Interviewer: The target is a bacterial DUF3601 domain-containing protein: MSRFEVGKCYRVKKSFTALRDKFETGELLTYKESAYSRYDGITGHIFRDETPSTRVWDIYDGDTPDFGDLFEEVR

The starting nanobody, numbered sequentially along its chain, is: DVQLVESGGGVVQPGGSLRLSCVASGYTFNIVAMGWYRQAPGKEREKVAHIIERRPIEYADSAKGRFTISRDESKNTVYLQMNSLRPEDTAAYYCRALDVLVFQDYWGQGTLVTVSS

Co-folded model of the target and the binder:
């Protein structure tokens, strides 16, 4: 899973912490969009949880997280 | 809502020094990056120096060795110490911050620095 699709639901496979948000194993999140800050070299992957609240997974340029280790698509 | 207010600009002779300050106020919990950018007339805005959580401080090549960015213990104020100023440093200097909850930039109104004989 190297990219997210708008409106698709994903399950968190293992817990991790972004800069401000936490993601816990088993949580269901709907992907909304991604944004990029060229000034900071950060990509934000933006999700909605079930409450619904916004969750942001921020990734610095140069980091190479394995998306498939962290998320799985739910059908 | 976040507001950024710069201060410390002015007119100085070549070789002189200035210290710029930027105070962030409002809902600052999600601010993870703050930095200084400048824009000379007719030119594009460019990075000068920038602090971001969990990463090394970055300087533009033109600033290295002459400018120092720092942040106070509250993390709401960022400074730019500018030494050995040159005429090409003349520009409006802007403070910028990134809020990662909404992925939005905030900019101050700028403070003018003029380096002239």
């Amino acid at each position: 899973m190297s990219r997210f699709e708008v409106g698709k639901c994903y399950r968190v496979k293992k817990s991790f912490t972004a800069l401000r948000d936490k993601f816990e194993t088993g949580e269901l999140l709907t992907y909304k969009e991604s944004a990029y800050s060229r000034y900071d070299g950060i990509t934000g992957h933006i999700f909605r949880d079930e409450t619904p609240s916004t969750r942001v997974w921020d990734i610095y340029d140069g980091d190479t997280p394995d998306f498939g280790d962290l998320f799985e698509e739910v059908r | 809502d976040v507001q950024l207010v710069e201060s410390g600009g002015g007119v100085v002779q070549p070789g002189g020094s200035l210290r710029l300050s930027c105070v962030a106020s409002g809902y600052t919990f999600n601010i993870v990056a703050m930095g200084w950018y400048r824009q000379a007339p007719g030119k594009e805005r460019e990075k000068v120096a920038h602090i971001i959580e969990r990463r090394p401080i970055e300087y533009a090549d033109s600033a290295k060795g002459r400018f120092t960015i720092s942040r106070d213990e509250s993390k709401n104020t960022v400074y730019l110490q500018m030494n050995s100023l040159r005429p090409e440093d003349t520009a409006a200097y802007y403070c910028r911050a990134l809020d990662v909850l909404v992925f939005q930039d905030y900019w101050g109104q700028g403070t003018l620095v003029t380096v002239s004989s």

Designer: The structures and the direction of every binding change are computed predictions, and none is confirmed by measurement.

Interviewer: What does the first mutant, R54G/D105T, do?

Designer: It is superior by the score and becomes the parent. In CDR2, R54 lies against the target's L19, whereas glycine only grazes the target's Y60. In CDR3, position 105 is marginal with either side chain. Removing an acid near the target's D40 may help, but this pair does not separate the two effects.

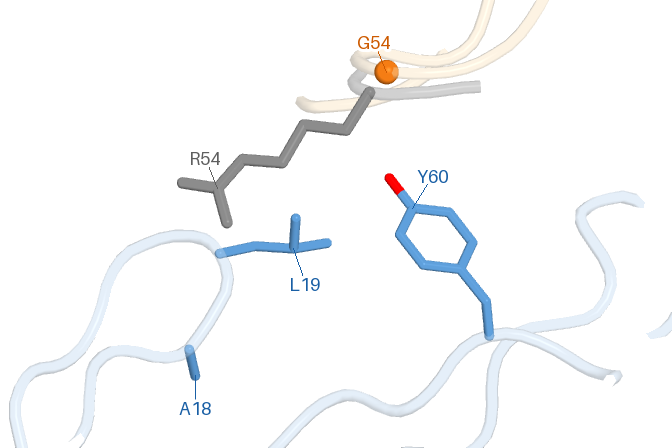
R54G is shown near target L19 and Y60, with the old side chain gray, the new one orange and target residues blue. These views use one predicted model apiece and draw its polar contacts as dashes; a bond that most other predictions lack is treated as absent in the text.

Interviewer: And I52L?

Designer: The score is essentially unchanged, so the parent stays. I52 in CDR2 rests on the target's D40, I42 and Y60, and leucine keeps only Y60. The binder's H50 now meets D40, which may compensate.

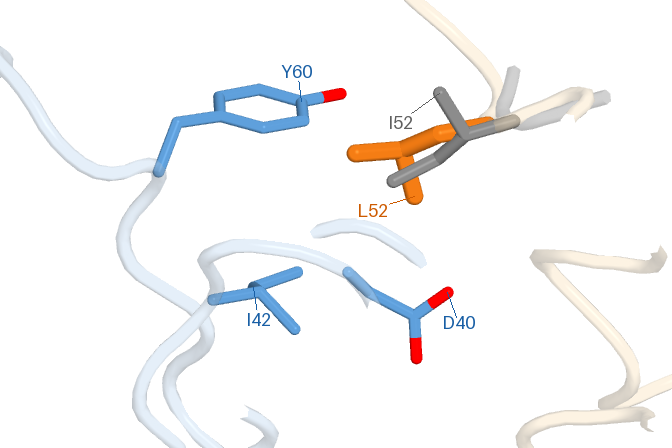
I52L is shown with target D40, I42 and Y60.

Interviewer: How does R96Y/L98H in CDR3 fare?

Designer: It is computed to be strongly unfavorable. R96 lies on the target's Y39 and forms a salt bridge with its D40. Tyrosine keeps the packing and hydrogen-bonds to D40, but supplies no positive charge. Histidine at 98 also loosens leucine's contact with the target's S37 and D40. Either loss could matter.

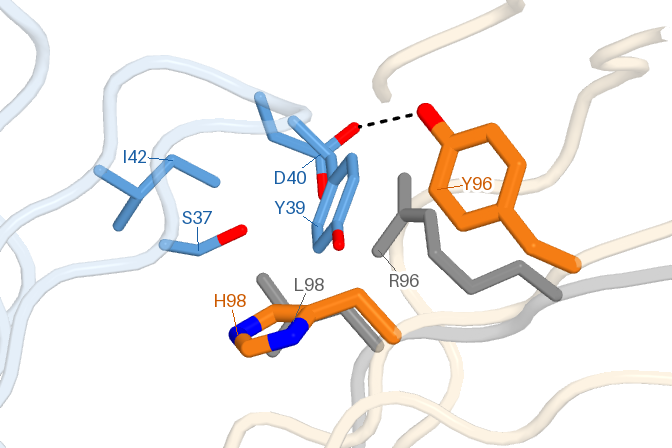
R96Y/L98H is shown with target S37, Y39, D40 and I42.

Interviewer: What about R55F, in CDR2?

Designer: That mutant is inferior by the score. Both side chains lean on the target's Y60, but the backbone hydrogen bond from binder I31 to target R20 disappears. Arginine may also suit the acidic surroundings better, since it pairs with the target's D63 in the starting model.

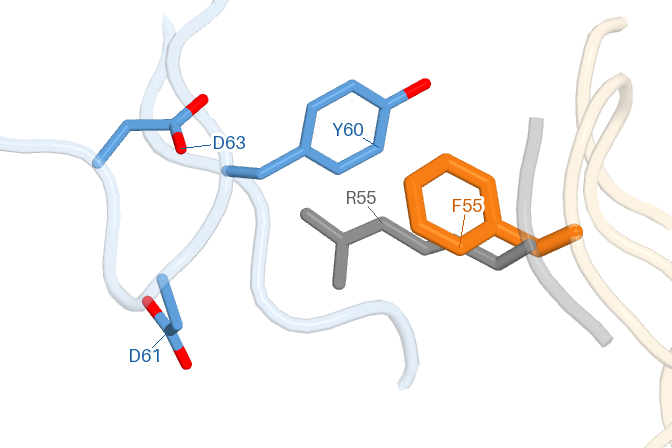
R55F is shown with target Y60, D61 and D63.

Interviewer: What happens with I52L/T105D?

Designer: It scores about level with the parent and is not kept. Leucine holds the target's D40 and Y60 but gives up I42, while position 105 trades a faint touch on the target's S37 for one on Y39.

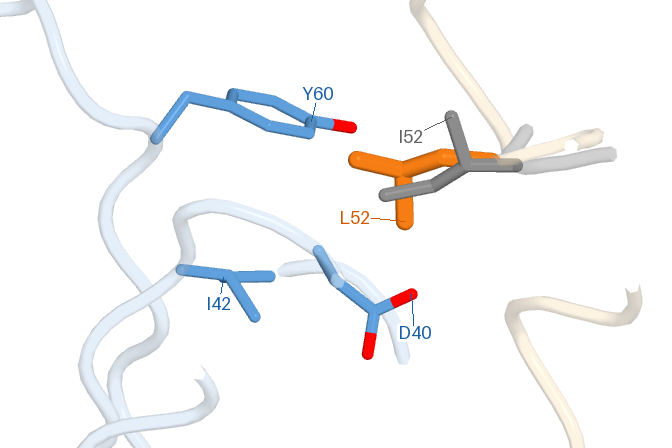
I52L is shown beside target D40, I42 and Y60.

Interviewer: And R96I/V100T?

Designer: By the score, it is far inferior. Isoleucine still reaches the target's Y39 but cannot form the salt bridge to D40. Further along CDR3, V100 sits against the target's R20, which the more polar threonine merely brushes. The lost charge pair is a plausible cause, though both mutations may contribute.

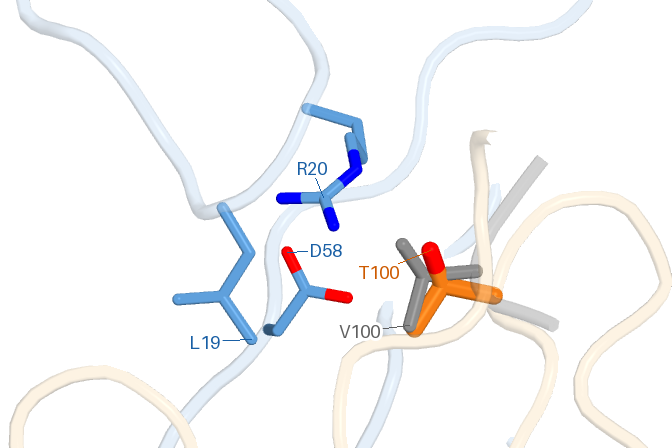
V100T is shown with target L19, R20 and D58.

Interviewer: What comes of I52K/F103I?

Designer: The pair is computed to be highly unfavorable, and the binder has no reliable placement. In the parent, F103 of CDR3 covers the target's A35, Y36, S37, I42, T43 and G44. Isoleucine offers less surface for that patch, and lysine puts a charge where I52 makes largely nonpolar contacts. These are only suspicions without a dependable structure.

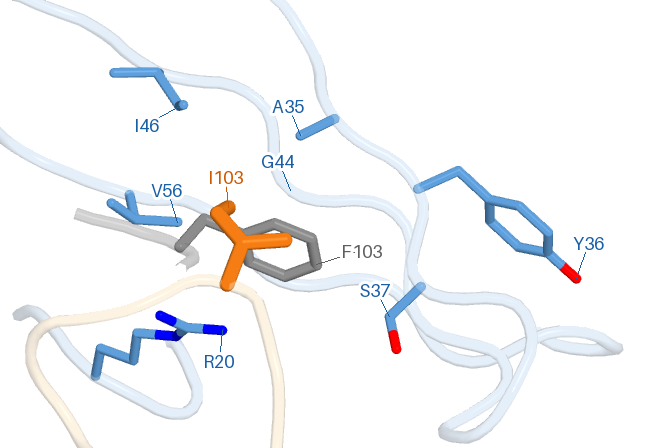
F103I is shown with target A35, Y36, S37 and G44.

Interviewer: How about L98F?

Designer: This mutant is far superior by the score and becomes the parent. Phenylalanine rests on the target's S37 and D40, as leucine does, but its broad ring probably fills the space better. Its CDR3 neighbors gain contacts too: R96 hydrogen-bonds to the target's S37, V100 reaches D58, and L101 meets R20.

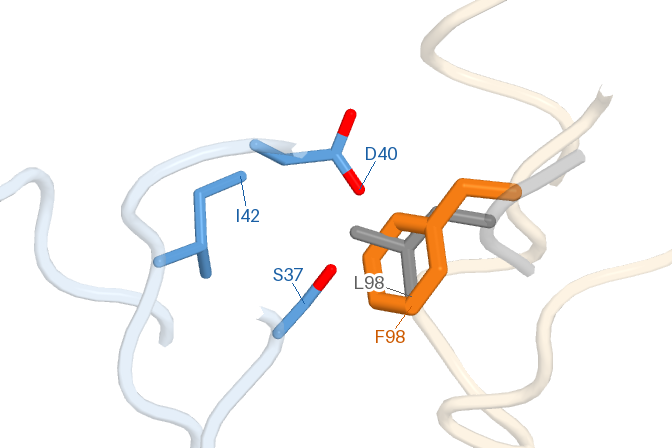
L98F is shown with target S37, D40 and I42.

Interviewer: What is the result for I31Q/E53M?

Designer: It is computed to be very unfavorable. In CDR1, position 31 loses its backbone hydrogen bond to the target's R20. In CDR2, methionine retains the backbone bond to the target's Y60, but not the salt bridge that E53 makes with R20. Both weaken the hold on that arginine, which probably explains the drop.

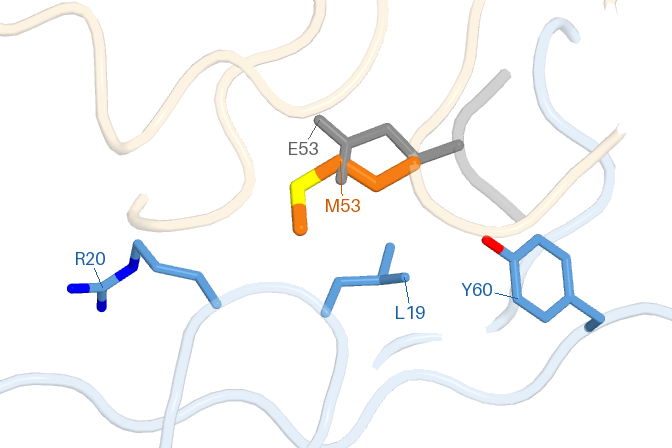
E53M is shown with target L19, R20 and Y60.

Interviewer: And V32L/R96G?

Designer: It is far inferior by the score. Leucine in CDR1 adds the target's R20 to valine's contact with L19. Glycine, however, gives up everything R96 does at the target's S37, Y39 and D40. The binder's F29 and E53 also lose their polar links to R20, so the disturbance appears to spread across the site.

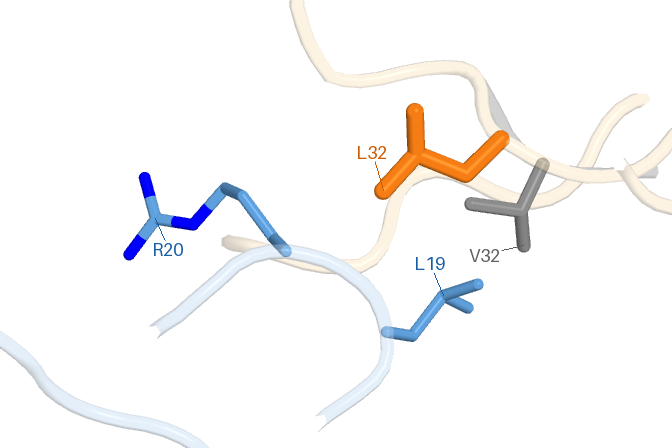
V32L is shown with target L19 and R20.

Interviewer: What does T105D do by itself?

Designer: It is computed to be unfavorable. Threonine only skims the target's Y39, whereas aspartate brings a negative charge close to the target's D40, suggesting repulsion. The same mutation makes little difference alongside I52L in the earlier parent, so its cost seems to depend on context.

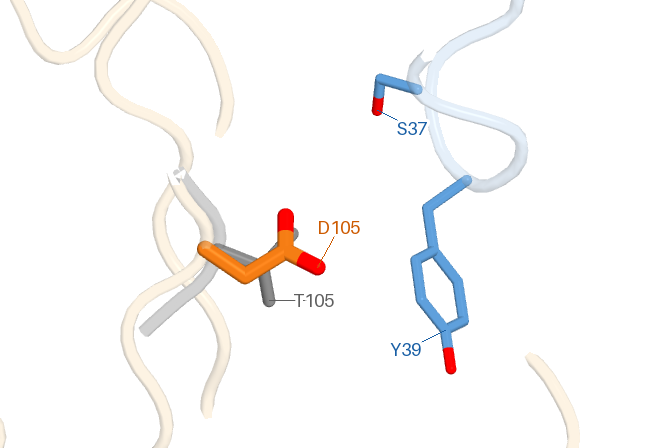
T105D is shown with target S37 and Y39.

Interviewer: How does A33G/F103D turn out?

Designer: The score ranks it far inferior, and no trustworthy binding arrangement emerges. A33 in CDR1 has only a slight contact with the target's D40, although glycine could loosen the loop. Replacing the F103 ring with a small acid plausibly leaves its patch uncovered, but the pair cannot establish that.

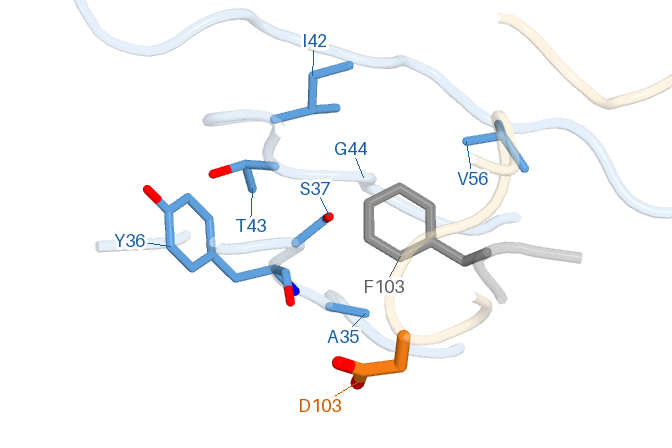
F103D, overlaid on the parent's pose, is shown with target A35, Y36, S37, I42, T43, G44 and V56.

Interviewer: And F103L alone?

Designer: That is computed to be strongly unfavorable. Leucine keeps the target's A35 and G44 and picks up I46, but loses Y36, S37, I42 and T43. This mutant isolates the position, and suggests that being hydrophobic is not enough: the patch seems to need the ring's breadth.

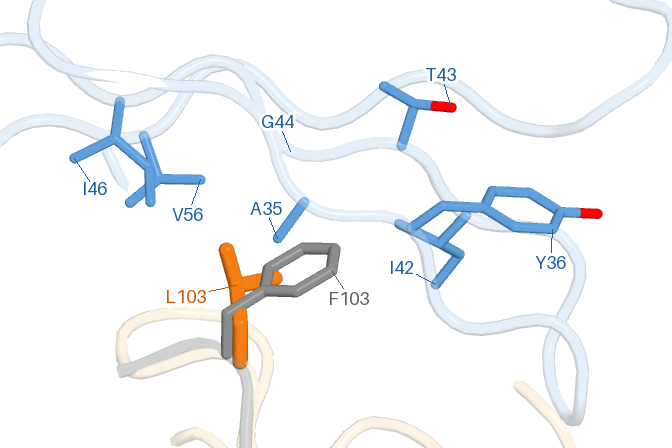
F103L is shown with target A35, Y36, I42, T43, G44 and I46.

Interviewer: What about N30G/I52L?

Designer: It is superior by the score and is carried forward as the parent. Position 30 in CDR1 hardly reaches the target's R20 before or after. Leucine at 52 keeps the target's I42 and Y60 and lets go of D40. The contacts do not explain the gain. I52L alone is neutral in the earlier parent, which hints at a role for glycine without isolating it.

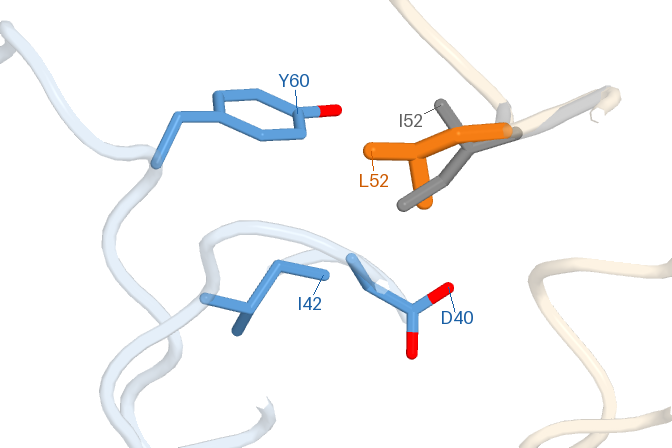
I52L is shown alongside target D40, I42 and Y60.

Interviewer: What does L52T give?

Designer: An inferior mutant, by the score. Threonine still meets the target's Y60 but loses I42. A shorter, more polar side chain presumably covers this hydrophobic spot less well than leucine.

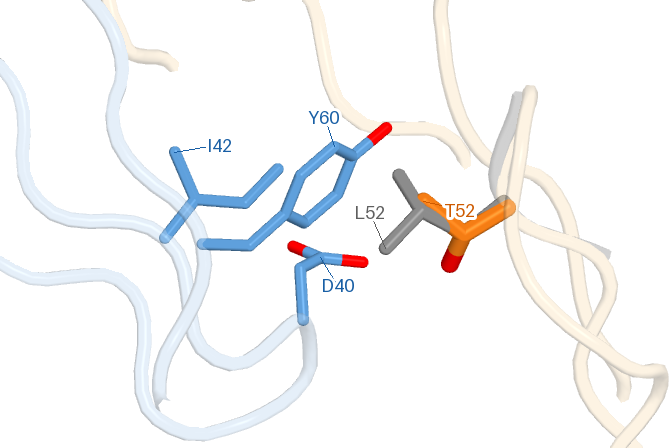
L52T is shown with target D40, I42 and Y60.

Interviewer: And I31E?

Designer: It is computed to be unfavorable. The backbone hydrogen bond to the target's R20 survives, and glutamate adds no salt bridge. The contacts leave the decline unexplained, though isoleucine might help support the shape of CDR1.

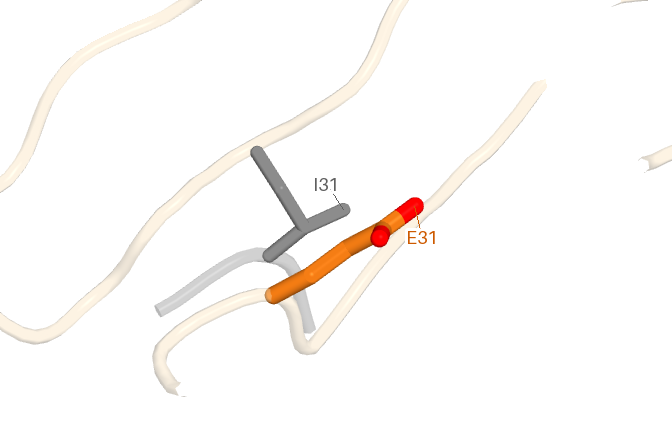
I31E is shown with no target residue near enough to draw.

Interviewer: How does G54S/L101F compare?

Designer: It is far inferior by the score. Serine lightly touches the target's L19 as well as the Y60 that glycine grazes, and phenylalanine lies on the target's R20 just as leucine does. Lost glycine flexibility or extra bulk at 101 could be responsible, but the contacts show no clear cause.

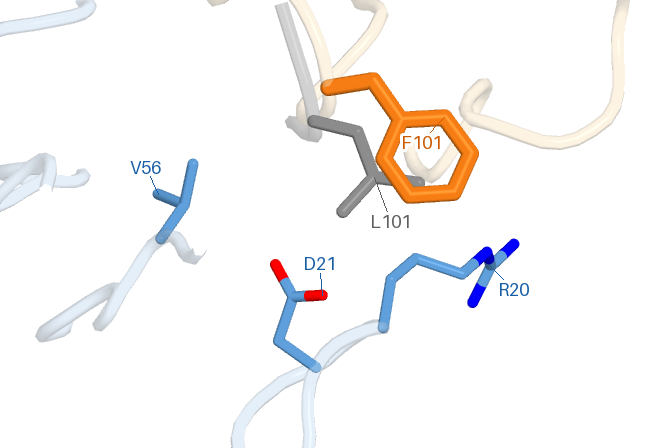
L101F is shown with target R20, D21 and V56.

Interviewer: Which design is best overall?

Designer: The one carrying N30G/I52L/R54G/L98F/D105T. It is far superior to the start by the score, and its interface is predicted with confidence.

Its sequence is: DVQLVESGGGVVQPGGSLRLSCVASGYTFGIVAMGWYRQAPGKEREKVAHILEGRPIEYADSAKGRFTISRDESKNTVYLQMNSLRPEDTAAYYCRAFDVLVFQTYWGQGTLVTVSS

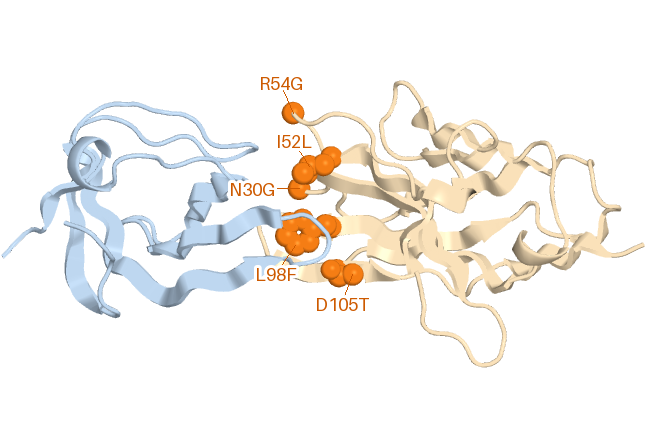
The whole final complex is shown with the target pale blue, the binder pale orange and side chains that differ from the start as orange spheres.

Interviewer: So what does this target want from a binder?

Designer: The predictions favor aromatic rings in CDR3, with F103 spread over the target's strand patch around A35 to S37 and I42 to G44, and F98 against S37 and D40. They favor arginine at binder position 96, paired with the target's D40 and lying on Y39, which framework residues Y37 and W107 also contact.

The target's R20 is held by the binder's acidic E53, the backbones of F29 and I31, and the aliphatic V32, V100 and L101. The target's Y60 suits leucine or isoleucine at binder position 52, with R55 alongside reaching the target's D63. Glycines at 30 and 54 belong to the best design, though neither is shown to help alone.

The predictions disfavor shrinking F103, threonine at 52, phenylalanine at 55, and acids at 31 or, in some contexts, 105. Every mutant that replaces R96 or E53 is also far inferior by the score, although each carries a second mutation.